The surface this binder covered on the archaeal large ribosomal subunit protein eL19 came in two patches: the helices and a loop near the N-terminus, and a helical face toward the C-terminus where hydrophobic side chains sat among arginines and lysines. All the structures and binding effects here came from prediction, and none was measured at the bench.

Target: MNTRQQKELAARMLKVGKDRVWLSPDNAEDISSAITRHDIRTLVDKGVIKVSPLTGQSRVRARKIAEQKKKSLRSGFGSRKGTAKTRSNPKSQWMKKIRSLRVELLKLKAKEIILSTEYTKLYRLSTSGFFRNKSHLNLYIKKLKE

Starting 65-residue minibinder: GNEDYVEAISIGLRNNNADMAVMAYRRLFERVGDSDKIIEMWMDVPGADDDIIVRVIRLILEEEQ

Predicted starting complex, target first:
């Protein structure tokens, strides 16, 4: 059981420092189950999670908050796509294919249908364009395994 | 929404905490219902390594059995 990571999660969701977050030891099960902002807020309302008051009245650096943009709490996730100042439809289709093949390979490796060495080989083949789609990949693997 | 679950998965993976990642995955699967979409969202998480993703999927499969 690792309550430190739950404290970190709550601090991120509440946008406060970890040292200001208090977790009730009596409600460890509820705390460990809380992984969304709604869950954290519910626990705060119940008093299971508490936030220490600031010593000052520095309510707000409104200027900093305004620059932060309300929608981009985690700026890394939504901008991963590289919203293409230069869009190239063929390149976008290629990336979708590669991602689809990679997802399939990860699932197959996790199911132990393919070995780690086979995963590495198939991954290299898929990135080189050997497989047309997931159906082709699955057929190839079936033939490989019999 | 779904971003909160993806963030929780990222924290778990970054701290080598498969239990947190599995819990977040199960919560997200109840909402999405499609493991392929969840894995794809996962691949976009900074610091998500293929070995960690495979380990989490294996734990989920074992738990379903």
């Amino acid at each position: 059981m690792n309550t430190r990571q739950q404290k970190e999660l709550a601090a991120r969701m509440l946008k406060v420092g970890k040292d200001r977050v208090w977790l009730s030891p009596d409600n460890a099960e509820d705390i460990s189950s809380a992984i969304t902002r709604h869950d954290i807020r519910t626990l705060v309302d119940k008093g299971v999670i508490k936030v220490s008051p600031l010593t000052g009245q520095s309510r707000v650096r409104a200027r900093k908050i305004a620059e932060q943009k309300k929608k981009s709490l985690r700026s890394g996730f939504g901008s991963r796509k590289g919203t293409a100042k230069t869009r190239s439809n063929p390149k976008s289709q290629w990336m979708k294919k590669i991602r689809s093949l990679r997802v399939e390979l990860l699932k197959l490796k996790a199911k132990e249908i393919i070995l780690s060495t086979e995963y590495t080989k198939l991954y290299r083949l898929s990135t080189s364009g050997f497989f047309r789609n997931k159906s082709h990949l699955n057929l190839y693997i079936k033939k490989l395994k019999e | 929404g779904n971003e909160d679950y993806v963030e929780a998965i990222s924290i778990g993976l970054r701290n080598n905490n498969a239990d947190m990642a599995v819990m977040a995955y199960r919560r997200l699967f109840e909402r999405v219902g499609d493991s392929d979409k969840i894995i794809e969202m996962w691949m976009d998480v900074p610091g998500a390594d293929d070995d960690i993703i495979v380990r989490v999927i294996r734990l989920i499969l074992e738990e379903e059995q």

Binder helices 1 and 2 lay on the first patch, around the target's Leu9 and Ile35, while helices 3 and 4 covered the second, around its Val103 and Leu106. Each round applied swaps to the best design so far, which I call the template.

Round 1 combined D4W and N17Q and was predicted to be tolerated, ranking about level with the template, which stayed. Asp4 in helix 1 had made a salt bridge and a backbone hydrogen bond with target Arg37, and loop residue Asn17 had touched target Gln5. Neither replacement kept a lasting contact and the binder shifted, so the contacts did not explain the tie.

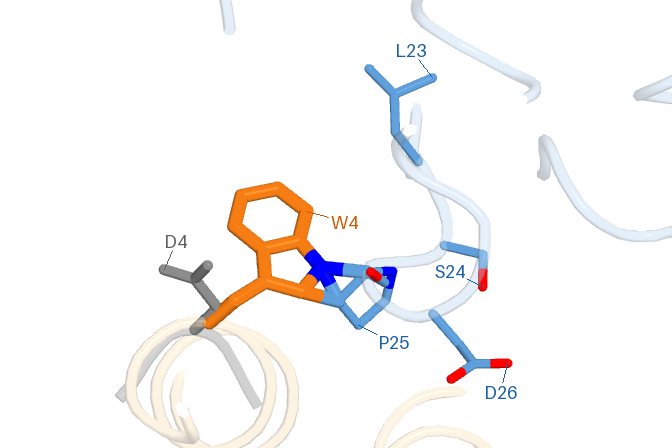
D4W near target Leu23, Ser24, Pro25 and Asp26, with the old binder overlaid on the new pose; old side chains are gray, new ones orange and target residues blue. Each close-up shows one of several predicted models, with close polar atoms joined by dashes; the text counts only contacts that most of the models share.

In round 2, A8S, I11F and N17T gave a better predicted binder and became the template. In helix 1, Ala8 had only grazed target Ile35, whereas Ser8 hydrogen-bonded to its backbone. Ile11 had rested on target Leu9, and the larger Phe11 also reached Gln5 and Glu8. Thr17 hardly met target Gln5. The hydroxyl and the ring both plausibly helped, but their effects could not be separated.

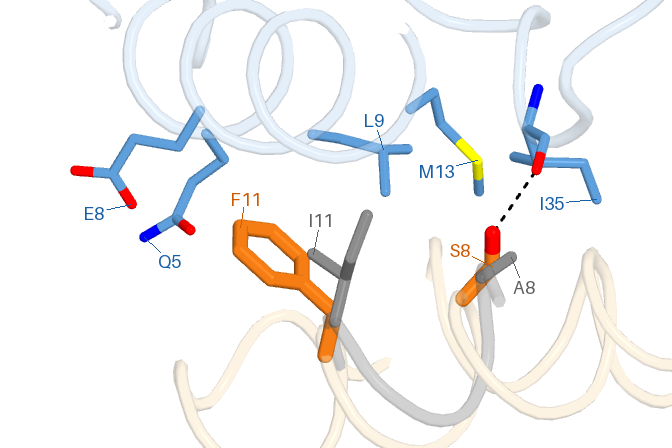
I11F and A8S with target Gln5, Glu8, Leu9, Met13 and Ile35, the old binder overlaid on the new pose.

S8F and R58Q, in round 3, were disfavored by the calculation. Phe8 lost the serine's hydrogen bond, and the binder moved, perhaps because a ring did not fit so near the target's loop. In helix 4, Gln58 still lay against target Ala110 but lacked the arginine's bond to its backbone.

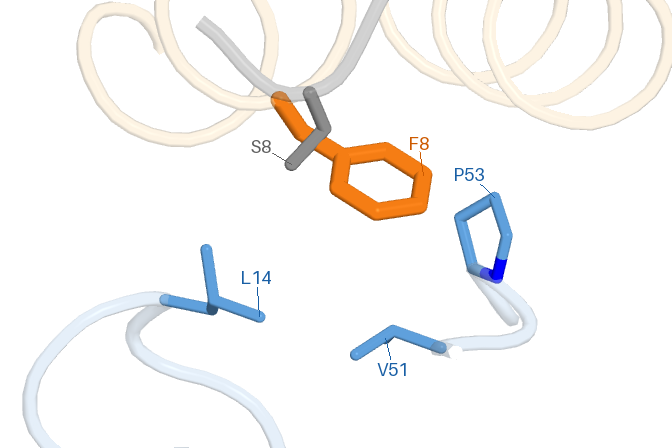
S8F near target Leu14, Val51 and Pro53, the old binder overlaid on the new pose.

Round 4 tried W42F, which left predicted binding essentially unchanged, and the template kept its tryptophan. Neither ring at this helix 3 position touched the target consistently, which probably explained the indifference.

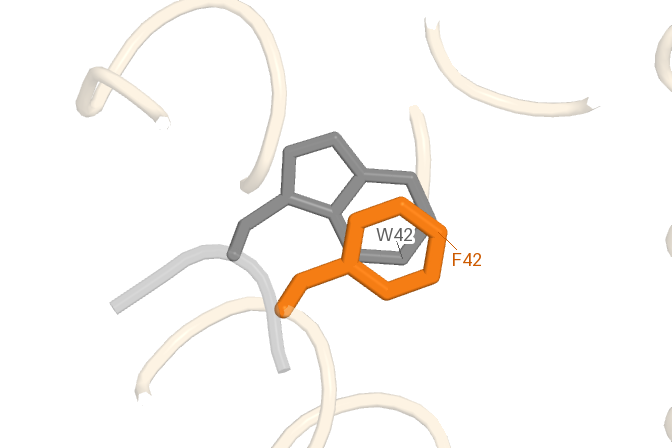
W42F, with no target residue near enough to draw.

Round 5 paired T17N with M20F, was predicted to strengthen binding greatly, and supplied the next template. In helix 2, Met20 had touched target Leu9, while Phe20 also reached Met1 and Ile35. The restored Asn17 only brushed target Met1 and Gln5. Wider hydrophobic coverage was a reasonable explanation, though the ring was not tested alone.

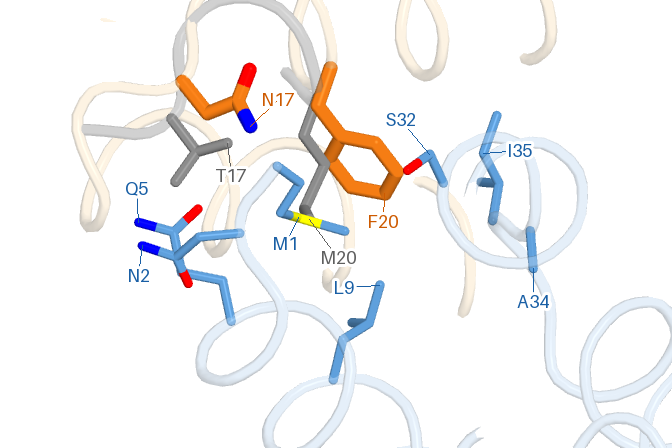
M20F and T17N with target Met1, Gln5, Leu9 and Ile35.

M43Q, in round 6, ranked far worse. Met43 in helix 3 had nestled against target Arg99, Arg102 and Val103, whereas Gln43 touched only Ser100. Arginine stems are greasy despite their charged tips, so together with the valine they likely offered a site that suited methionine better than a polar amide.

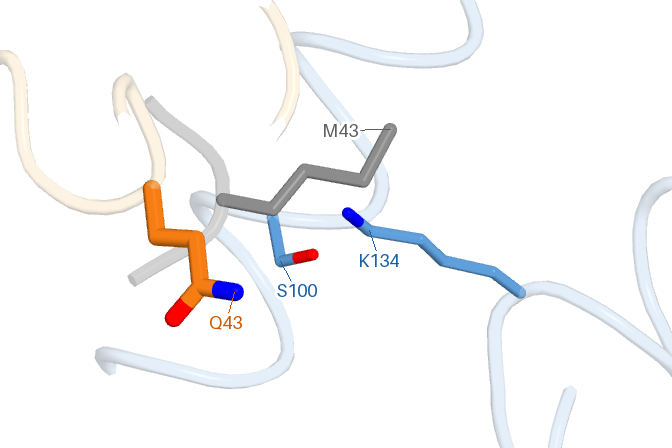
M43Q with target Ser100 and Lys134, the old binder overlaid on the new pose.

Round 7 brought D4W and Y5W, a pair predicted to be severely damaging. Asp4 had been bonded to target Arg37, and Tyr5 had covered Ile35 and Thr36. In the shifted pose, Trp4 landed on target Lys50 and Ser52, and Trp5 found no stable partner. D4W had been tolerated in round 1, so the second tryptophan or the changed template may have made the difference.

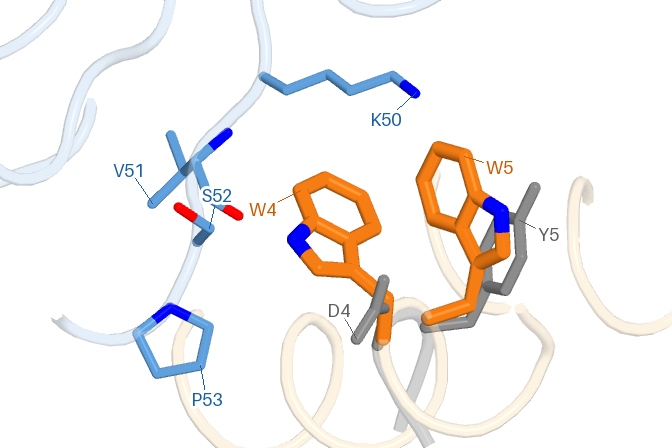
D4W and Y5W near target Lys50, Val51, Ser52 and Pro53, the old binder overlaid on the new pose.

With N15T, round 8 produced a poorer predicted binder. Both side chains at this helix 1 position touched target Gln5, and the only contact lost was between binder Phe20 and target Met1. That did not clearly account for the drop.

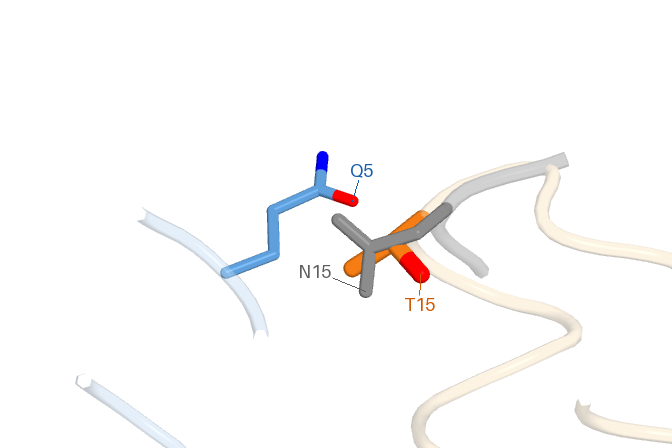
N15T beside target Gln5.

In round 9, D4I, F11Y and D50I were strongly disfavored by the calculation. The pose changed, Ile4 lost the bonds to target Arg37, and Tyr11 held none of the phenylalanine's contacts. In helix 4, Ile50 still touched target Tyr119 but could not replace the aspartate's hydrogen bond to it. Both patches were disturbed, so no single swap could be blamed.

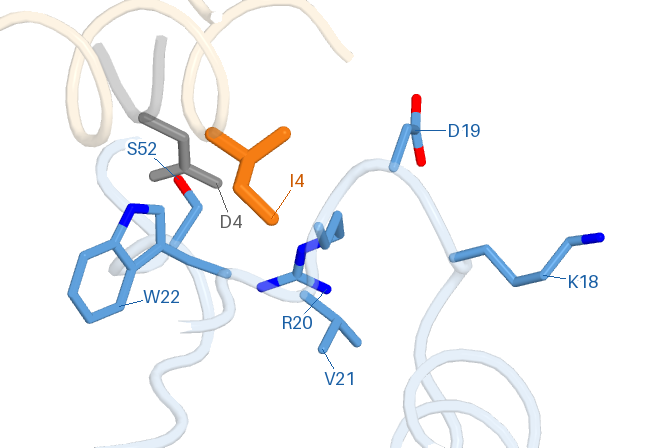
D4I near target Lys18, Asp19, Arg20 and Trp22, the old binder overlaid on the new pose.

L61M, in round 10, was predicted to be advantageous and was carried forward. Like the leucine, Met61 in helix 4 lay against target Lys111, while binder Arg58 lost a salt bridge to target Glu112. The contacts offered no clear reason for the gain, though a flexible methionine may have fitted the lysine stem better.

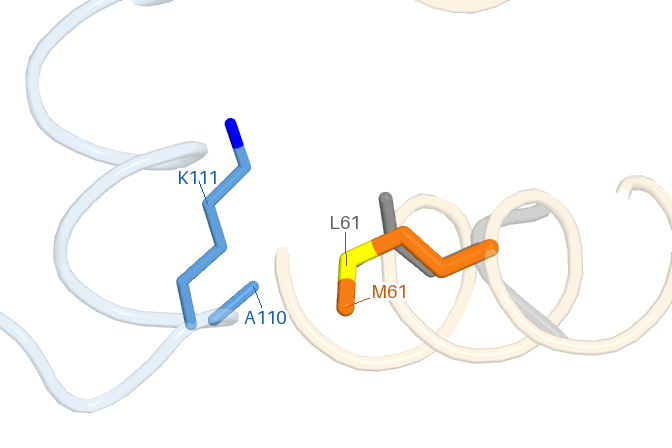
L61M beside target Ala110 and Lys111.

Round 11 combined E7Q, A24V and D50R, which ranked far worse. No reliable pose emerged, leaving only the old contacts to reason from. Glu7 had paired with target Arg37, Ala24 in helix 2 had touched Ile35, and Asp50 had paired with Arg102 and hydrogen-bonded to Tyr119. Removing two acids and putting an arginine near Arg102 probably suited this basic surface badly.

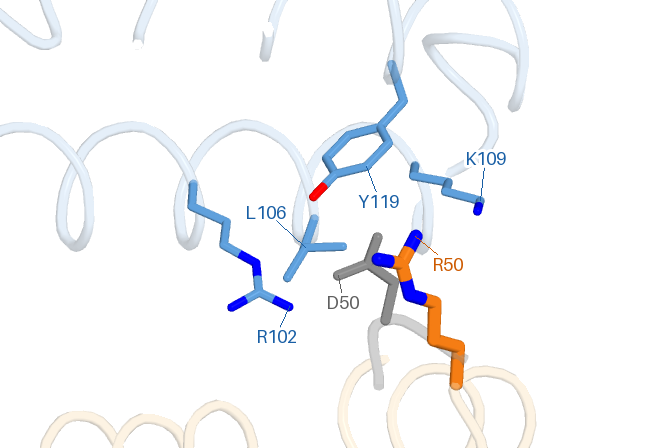
D50R with target Arg102, Leu106, Lys109 and Tyr119, the variant overlaid on the earlier design's pose.

F11I and M23R, in round 12, were predicted to weaken binding sharply. Ile11 kept most of the ring's partners but lost target Met1. In helix 2, Met23 had lain on target Ser33 and Ile35; Arg23 kept Ile35 and bonded to the Ser32 backbone. Binder Asp4 and Tyr5 also lost contacts with the target's loop, which may have outweighed the new bond.

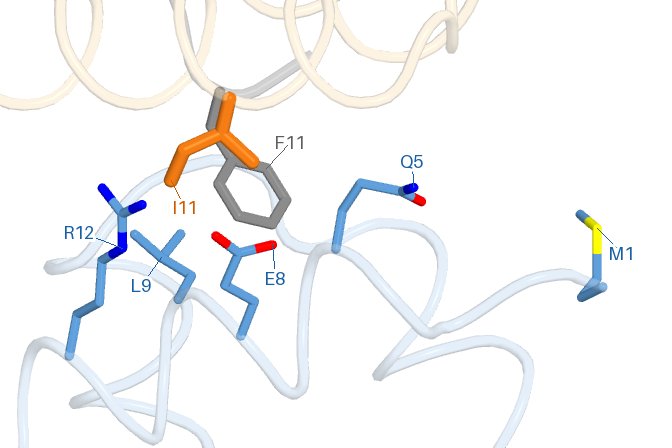
F11I with target Met1, Gln5, Glu8, Leu9 and Arg12.

Round 13 made Y5L, N17D and R27K, giving a much poorer predicted binder. Tyr5 had covered target Ile35 and Thr36, Asn17 had touched Met1, and Arg27 in helix 2 had rested on Ile35 while pairing with Asp39. None of the replacements held a contact, not even the lysine, which kept the charge. Binder Asp4 lost its hold on target Arg37 as well.

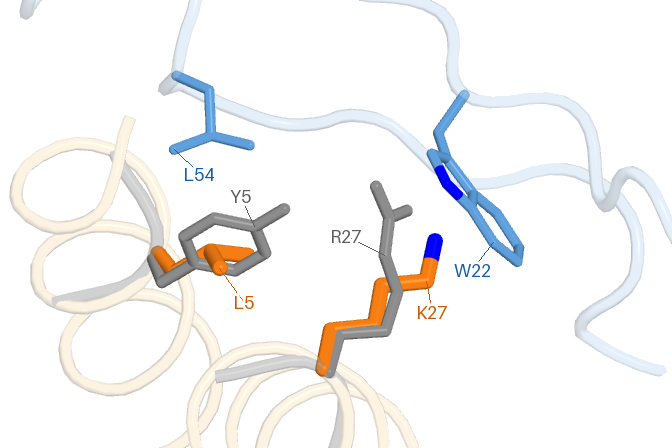
R27K and Y5L near target Trp22 and Leu54, the old binder overlaid on the new pose.

I57T, in round 14, was predicted to be highly damaging. Ile57 in helix 4 had sat against target Leu106, Lys107 and Ala110, and the smaller, more polar threonine kept none of them. Since it was the only swap, this suggested a real need for hydrophobic bulk here.

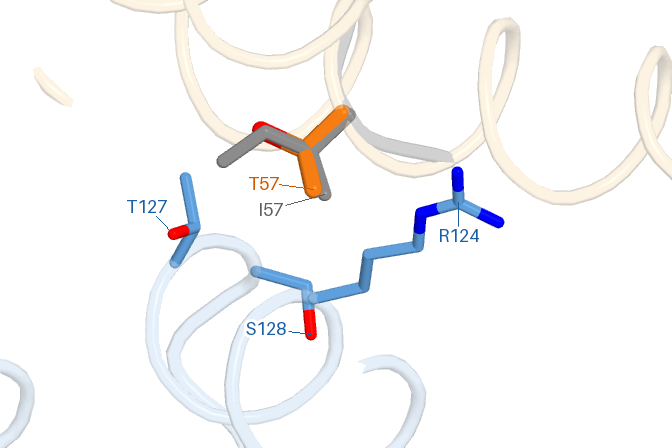
I57T near target Arg124, Thr127 and Ser128, the old binder overlaid on the new pose.

In round 15, F20M and E40Y were favored by the calculation and became the template. Returning to Met20 gave up target Met1 and Ile35 but kept Leu9. In helix 3, Glu40 had only skimmed target Arg99 and Val103, whereas Tyr40 settled against both and against Ser100. The tyrosine's packing was the likelier source of the gain, although neither swap was isolated.

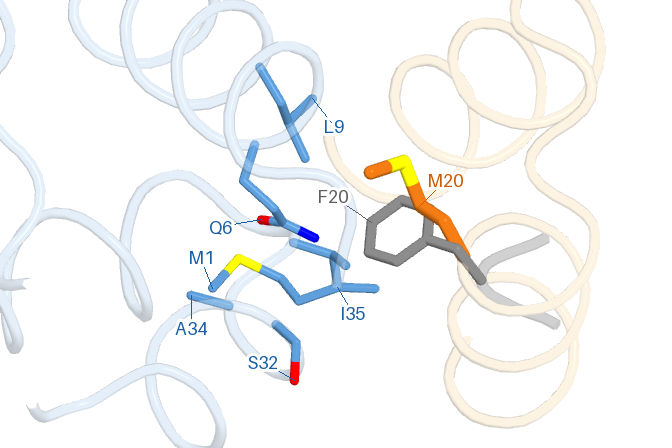
F20M with target Met1, Gln6, Leu9 and Ile35.

Round 16 tried M23Q, D50L and R58I and ranked far worse. Gln23 kept the methionine's contact with target Ser33, added Ile35 and bonded to the Ser32 backbone. However, Leu50 traded the aspartate's bonds to target Arg102 and Tyr119 for a contact with Arg99, and Ile58 lost Ala110. The losses on the second patch probably dominated.

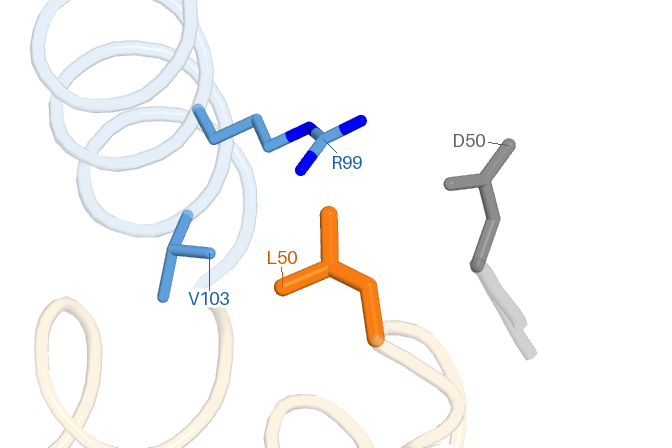
D50L with target Arg99 and Val103, the old binder overlaid on the new pose.

F11E and D50L, in round 17, were heavily disfavored by the calculation, with no trustworthy pose. Phe11 had covered target Gln5, Glu8, Leu9 and Arg12, so a glutamate would have brought charge beside a leucine and another acid. Leu50, meanwhile, could not supply the aspartate's polar bonds.

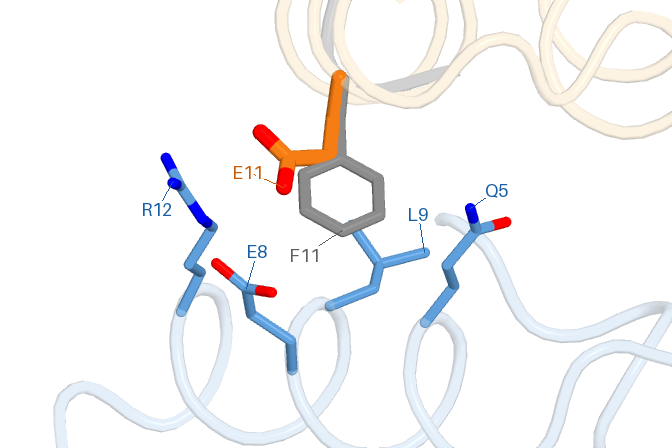
F11E with target Gln5, Glu8, Leu9 and Arg12, the variant overlaid on the earlier design's pose.

Round 18 tested D4R alone, and it was predicted to weaken binding greatly. Asp4 had touched target Met13 and Thr36 and bonded to the Arg37 backbone. Arg4 held no contact, the binder shifted, and its Tyr5 left the target's loop. Losing that backbone bond and placing a positive charge near Arg37 could both have contributed.

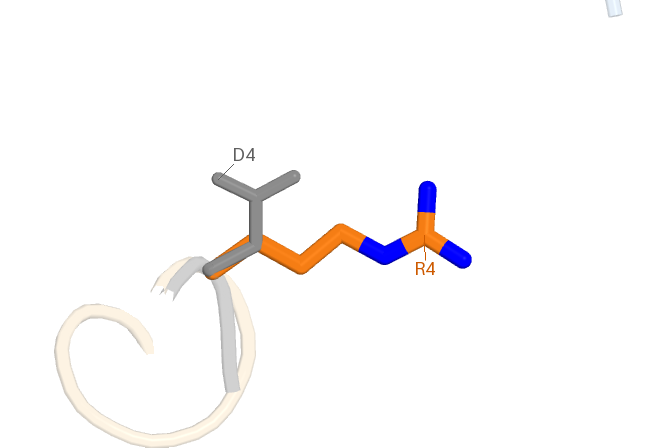
D4R, the old binder overlaid on the new pose, with no target residue near enough to draw.

In round 19, S8G and D50N gave a far poorer predicted binder, whose placement was uncertain. Glycine removed the hydroxyl that had bonded to target Ile35 and may have loosened helix 1. Asparagine kept the shape of Asp50 but lacked the charge that had paired with target Arg102.

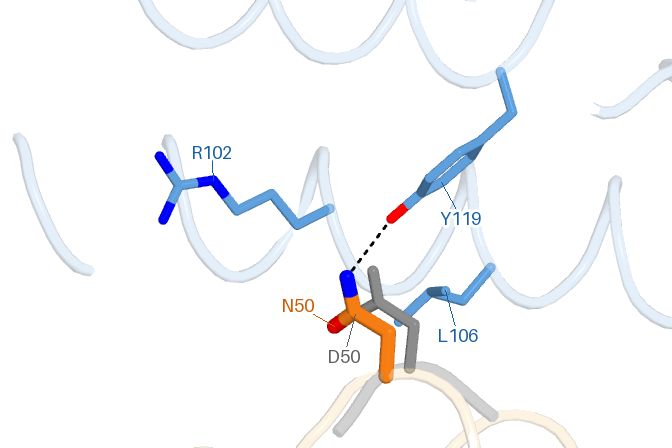
D50N with target Arg102, Leu106 and Tyr119.

The best design overall was the template from round 15, which had a confidently modelled interface and ranked far better than the start. It carried A8S, I11F, E40Y and L61M, with positions 17 and 20 back at their original residues.

Final design: GNEDYVESISFGLRNNNADMAVMAYRRLFERVGDSDKIIYMWMDVPGADDDIIVRVIRLIMEEEQ

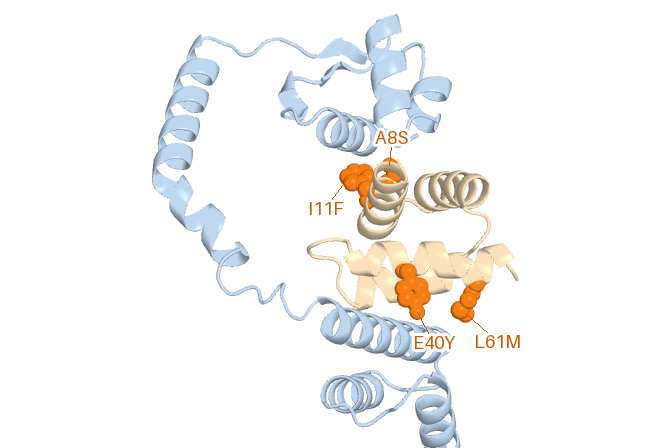
The whole final complex, with the target pale blue, the binder pale orange and side chains that differ from the start as orange spheres.

On the first patch, the predictions favored binder Asp4 and Ser8 as short hydrogen-bonding partners for the backbone of target Arg37 and Ile35. They also favored Tyr5 over the target's loop, Phe11 over its Leu9, Asn15 beside its Gln5 and Arg27 paired with its Asp39. On the second patch, they favored hydrophobic side chains against the target's Val103, Leu106, Ala110 and neighboring arginine and lysine stems: binder Tyr40, Met43, Ile57 and Met61. Binder Asp50 added an acid for target Arg102 and Tyr119, and Arg58 a bond to the Ala110 backbone.

The clearest things to avoid, from the predictions for single swaps, were glutamine at binder position 43, threonine at 57 and arginine at 4, with a smaller penalty for threonine at 15. Every variant that replaced Ser8 or Asp50 was also disfavored, though always alongside other swaps, so the case for keeping those two was less direct.